# Recognizing MazF with a small β-sheet binder

This site on MazF, a bacterial toxin, sets nonpolar side chains on β-strands beside loops rich in arginine. A binder must cover the greasy surface while accommodating charged groups that are costly to strip of water. Here a 70-residue minibinder is altered in steps, each made on and compared with the best version so far, the working design. All structures and binding effects described are predicted by computation, and none is measured.

Target sequence: MSNSIPKRGEVWLVDLGYVAKVRPCLVISIPIEDDDRAVVTLVAHTTRPRDSRFEVNIEVRFLRPGVFDAQNLVTVPDVKLIKRLGVLTAEQLAQVEESVRFWLGLE

Starting binder: QRWEVIPLKIVKADLKPGQYAVVDENGKEIIVEEDPDDGPFFHVVEDPDDEESLVYFTGDDEAYLLRRIQ

At the outset, binder W3, F41, L54, Y56 and L66 cover a patch formed by target L13, V22, P24, I82 and L85. Binder D38 and D60 form salt bridges with target R23 and R61, respectively.

## The nonpolar patch and surrounding loops

Step 1 assesses the Y56I and G59Y variant, whose predicted binding is far weaker than the working design's. Binder Y56 originally rests on target L13, P24 and L85, while G59 shares a backbone hydrogen bond with target R61. The variant has no reliable bound arrangement. Losing a broad ring or a flexible glycine could each be responsible.

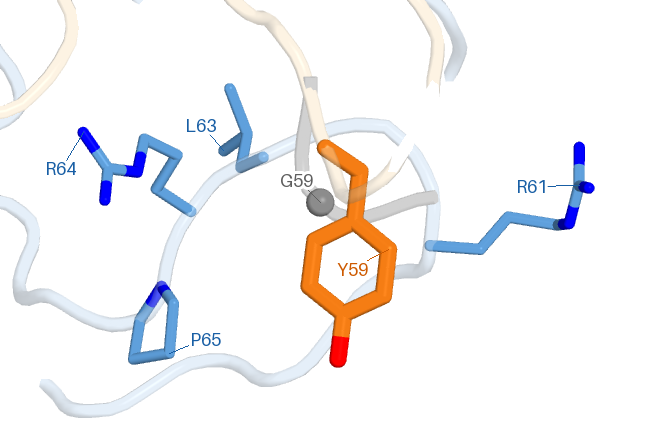
G59Y near target R61, L63, R64 and P65, with the old residue in gray, the new one in orange and the target in blue. The close-ups each come from a single predicted structure, whose polar contacts are dashed; only those that persist from model to model count as bonds in the text.

In step 2, P48E appears to have no real effect on modelled binding. Neither proline nor glutamate at this binder loop position holds a lasting contact with the target, and proline stays.

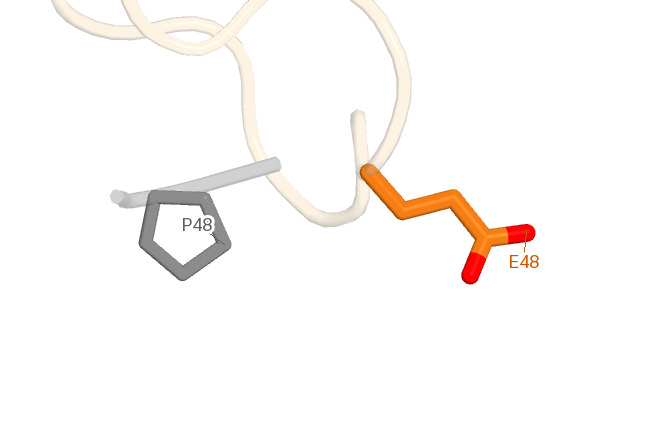
P48E, with the old binder laid onto the new pose and no target residue near enough to draw.

Step 3 tries Y56F; binding holds steady, per the model. Phenylalanine covers the same target L13, P24 and L85, suggesting that the hydroxyl is dispensable. Binder G39 gains a hydrogen bond to target T47, and binder F42 meets target R64 as binder T58 loses its bond there. The change is not adopted.

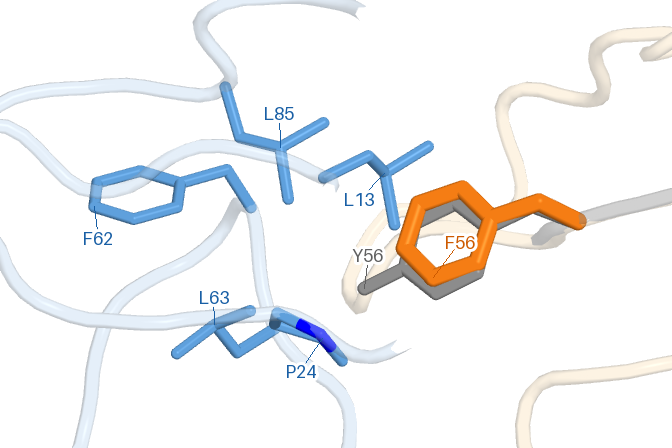
Y56F among target L13, P24, F62, L63 and L85.

Step 4, D37G with E62M, counts as a predicted loss. Glycine preserves the backbone hydrogen bond to target R48, while methionine gives up a glancing contact with target R61. Removing two carboxylates may weaken attraction to this positive surface.

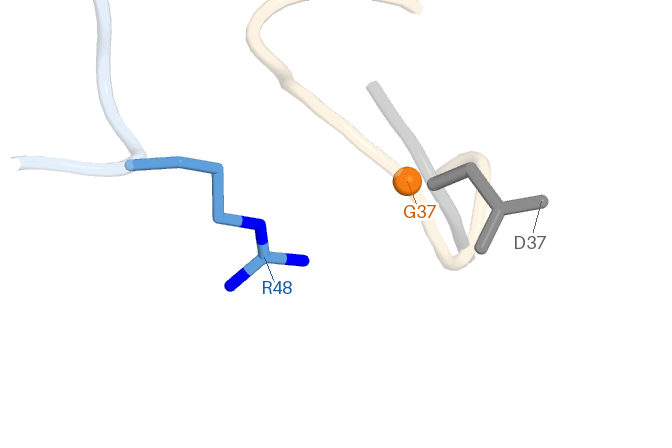
D37G beside target R48.

Step 5 examines Y56M with G59V, and computed binding is much weaker. No dependable complex emerges to replace the ring's packing on the patch or the glycine's bond to target R61. As in step 1, both residues go together, so their contributions cannot be separated.

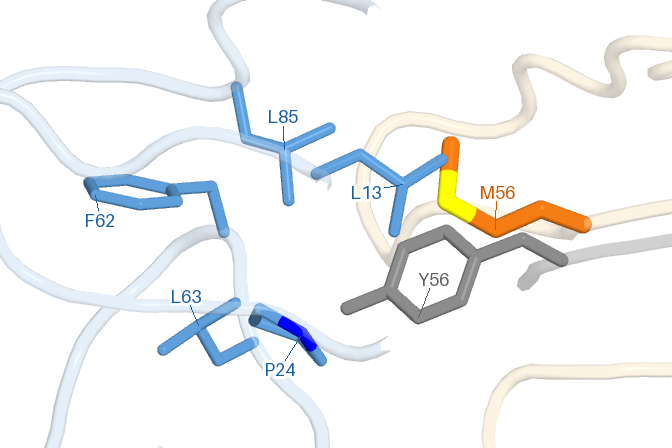
Y56M with target L13, P24, F62, L63 and L85.

## The strand beside target R64

In step 6, F57I seems to leave predicted binding unchanged. Phenylalanine only grazes target R64, whereas isoleucine bonds to it through the backbone, which requires no ring. Binder F41 also shifts from target V22 to K21. The working design keeps F57.

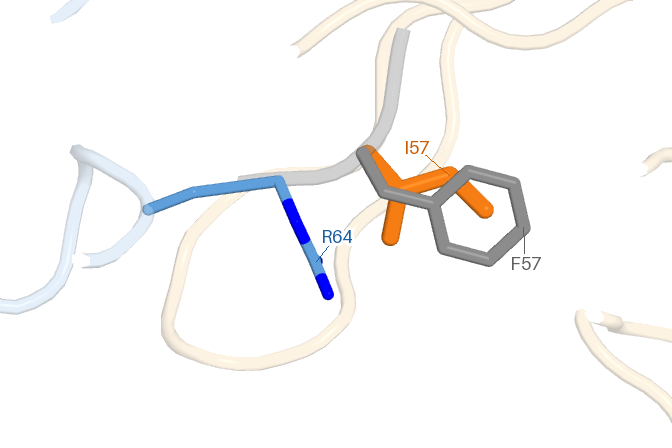
F57I next to target R64.

Step 7 tries F57D and G59M; modelled binding drops. Aspartate forms a salt bridge with target R64, and methionine lies against target R64 and P65. However, the backbone bonds from binder G59 to target R61 and binder T58 to target R64 disappear. The new side-chain contacts may not repay the disturbed backbone fit.

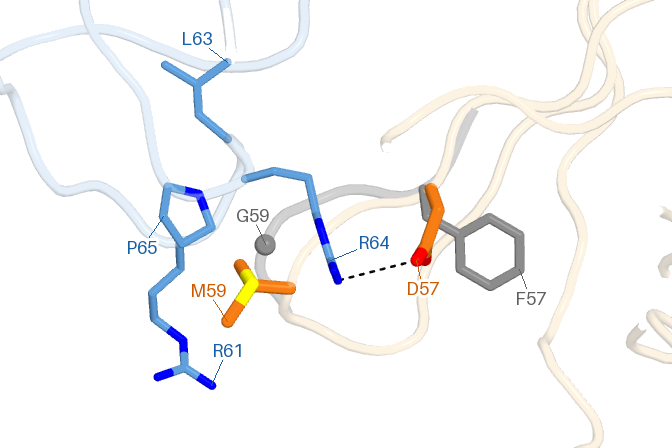
F57D and G59M alongside target R61, L63, R64 and P65.

## The sheet facing target L13 and V22

Step 8, E33K with L54F, is a setback for predicted binding. Binder position 33 has no stable target contact in either form, though lysine makes the binder less negative. Phenylalanine loses leucine's contact with target V22, and the backbone bonds of binder T58 and G59 also go. A larger side chain need not cover more of the target.

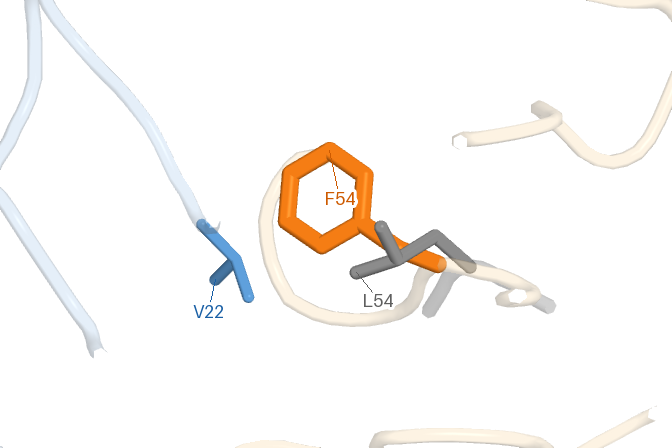
L54F and target V22.

Step 9 assesses D37E with L66K, and expected binding is far weaker. Previously, binder D37 bonds through its backbone to target R48, and binder L66 touches target L13; the variant cannot be placed with confidence. A charge facing leucine is a plausible cause, although it is not tested alone.

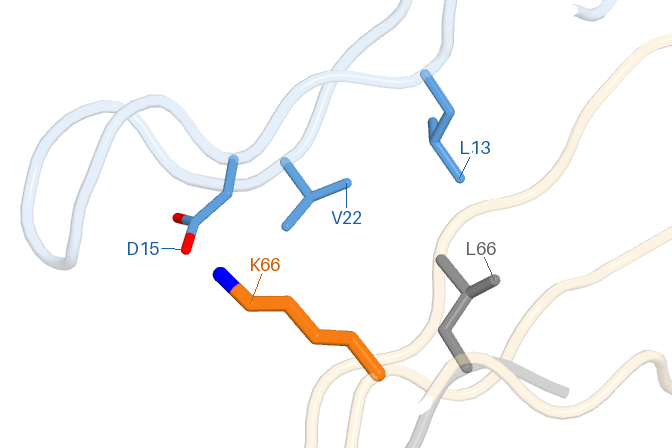
L66K near target L13, D15 and V22.

In step 10, V44I with Y56F appears to improve computed binding, and the pair enters the working design. Binder F56 rests on target L13 and L85, while position 44 has no persistent target contact before or after. Binder E34 gains a salt bridge to target R64, and binder D37 trades its backbone bond to target R48 for a salt bridge. Since Y56F alone is neutral, V44I seems to contribute, by itself or in concert with it. Altered packing within the binder is possible, but the contacts do not establish a mechanism.

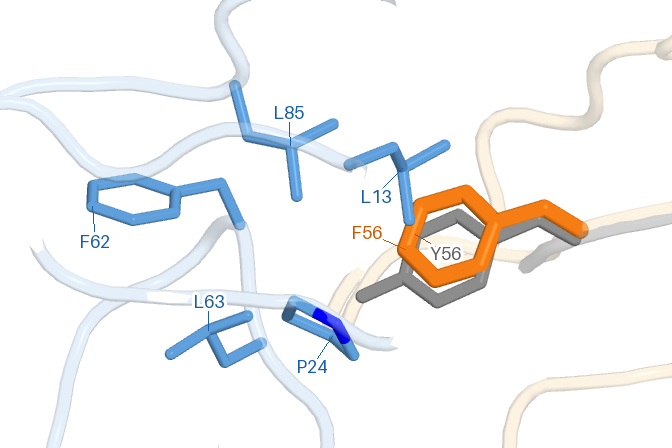
Y56F facing target L13, P24, F62, L63 and L85.

## The loops at target T47 and R61

Step 11 tries P40A; binding rises, per the model, and alanine is carried forward. Both residues merely brush target T47 and R64, so the effect looks indirect. Binder D38 leaves target R23 to hydrogen-bond with target T46 and the backbone of T47. Binder E34 moves from target R64 to R48, replacing binder D37 as its salt-bridge partner. Removing proline's constraint may let the loop settle into this arrangement.

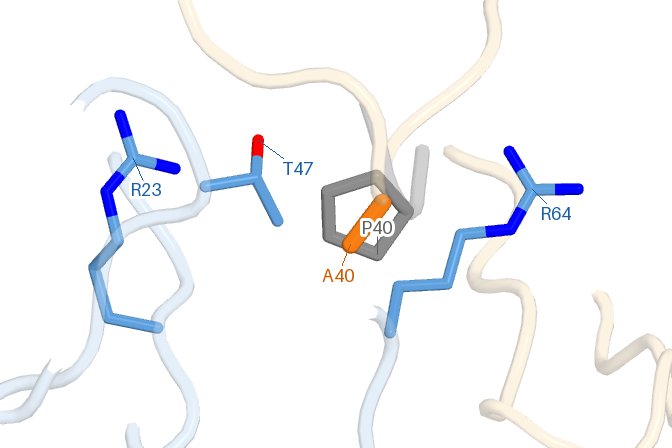
P40A with target R23, T47 and R64.

Step 12, V5T with T58M, comes out a loser in predicted binding. Threonine barely reaches target K83, against which valine had packed. Methionine keeps the contact with target F62 and extends to L85, but binder D38 abandons target T46 and T47 for R23. These losses may outweigh the added packing.

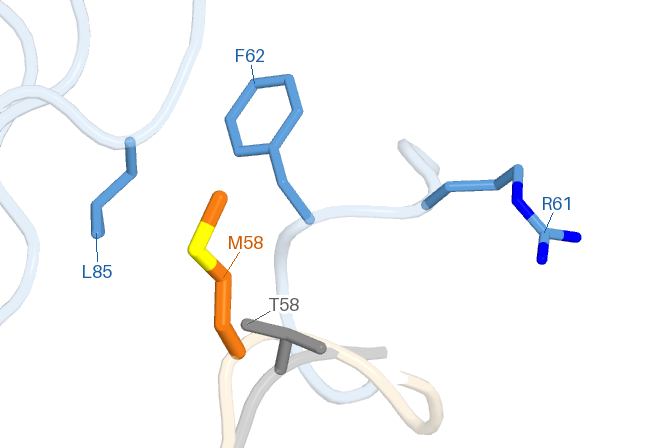
T58M near target R61, F62 and L85.

Step 13 examines A40P with D60P, whose modelled binding is far weaker. Binder D60 holds target R61 through packing, a salt bridge and a backbone hydrogen bond. Proline, lacking both charge and an amide hydrogen, keeps none of these. Position 40 still touches the target only lightly, but the bonds gained in step 11 vanish, so both changes probably cost something.

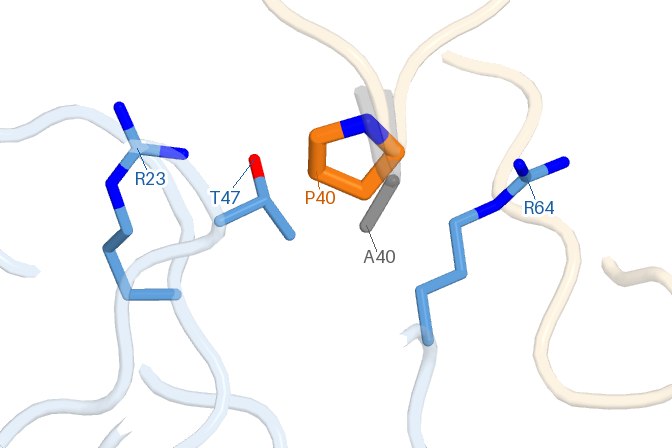
A40P beside target R23, T47 and R64.

In step 14, F56Y with D60P appears to impair predicted binding severely. Tyrosine stays on the patch, exchanging target L85 for V22, while proline scarcely meets target R61. The bonds from step 11 are lost even with binder A40 present. Because tyrosine and phenylalanine perform alike in step 3, D60P is the likelier cause.

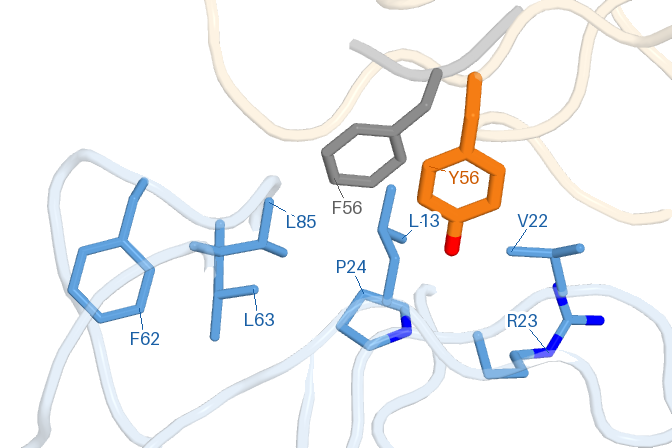
F56Y amid target L13, V22, R23, P24, F62, L63 and L85.

Step 15 tries D61G; computed binding stays level. The aspartate's salt bridge to target R64 goes, along with some nearby packing, while binder G59 gains a backbone bond to target F62. The bridge seems either dispensable or compensated. The working design retains D61.

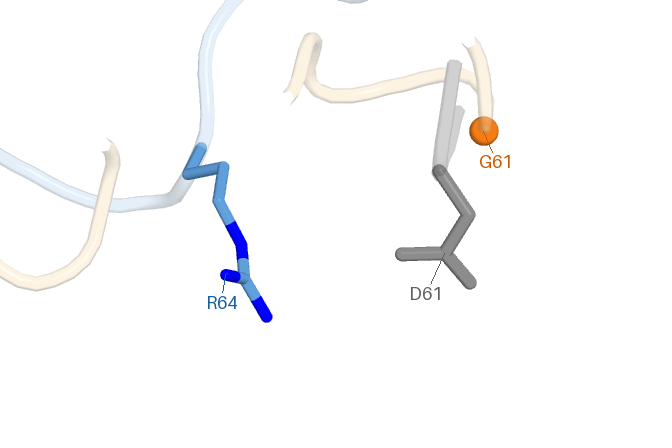
D61G and target R64.

## The rims of the patch

Step 16, W3T, is a predicted loss. Tryptophan spans target D15, V22 and I82 and hydrogen-bonds to D15, whereas threonine reaches only I82. This single change suggests that the site rewards the indole's combination of a broad surface and a hydrogen-bond donor.

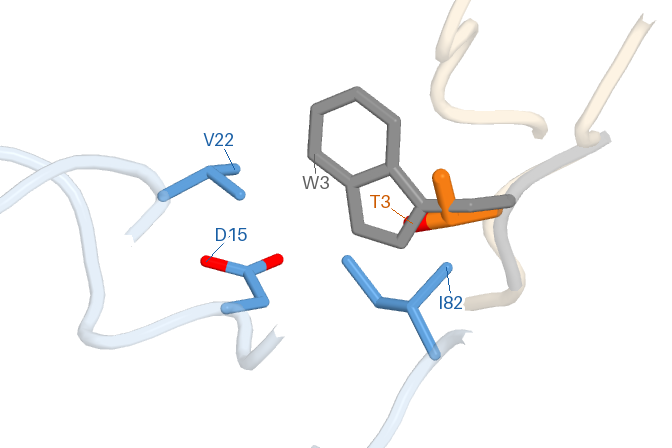
W3T with target D15, V22 and I82.

Step 17 assesses A40L with D60H, and expected binding falls far below the working design's. Leucine packs against target P24, T47 and R64, where alanine made little contact, yet binder D38 loses its hold on target T46 and T47. Histidine only skims target R61, without the aspartate's salt bridge or backbone bond. The result resembles the other losses of binder D60, though leucine may contribute.

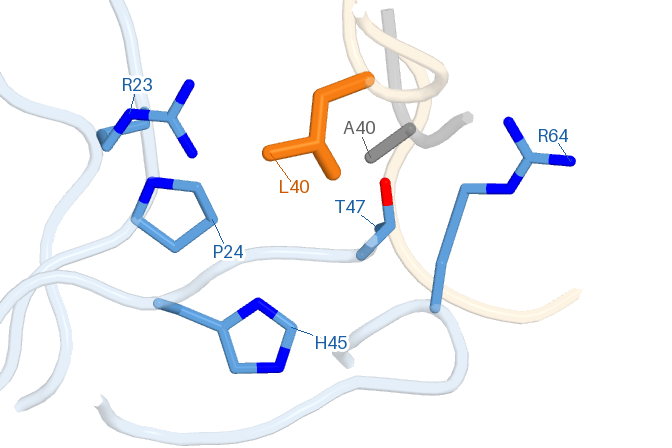
A40L among target R23, P24, H45, T47 and R64.

## The whole interface

The best design carries P40A, V44I and Y56F. Its predicted binding is far better than the starting binder's, and its interface is modelled with confidence.

Final binder: QRWEVIPLKIVKADLKPGQYAVVDENGKEIIVEEDPDDGAFFHIVEDPDDEESLVFFTGDDEAYLLRRIQ

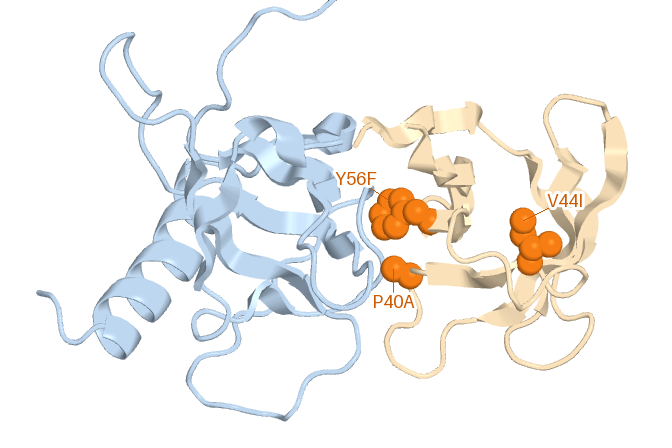
The final complex, with the target in pale blue, the binder in pale orange and side chains that differ from the start as orange spheres.

Over the target's strands, the predictions favor aromatic and aliphatic cover: tryptophan at binder position 3, an aromatic ring at 56, and leucines at 54 and 66. Binder F41 joins this cluster but is never varied, and the case for the leucines rests on paired changes.

At the target's loops, they favor well-placed carboxylates and an accommodating backbone. Binder G59 and D60 engage target R61, binder E34 pairs with target R48, and binder D38 bonds to target T46 and T47. Alanine at binder position 40 and isoleucine at 44 appear to help indirectly, while 57 tolerates isoleucine and 61 tolerates glycine.

The predictions argue against shrinking binder W3 or keeping proline at 40. With less certainty about individual causes, they also discourage replacing binder G59 or D60, putting charge on the nonpolar patch, and adding bulk at the expense of the loops' hydrogen bonds.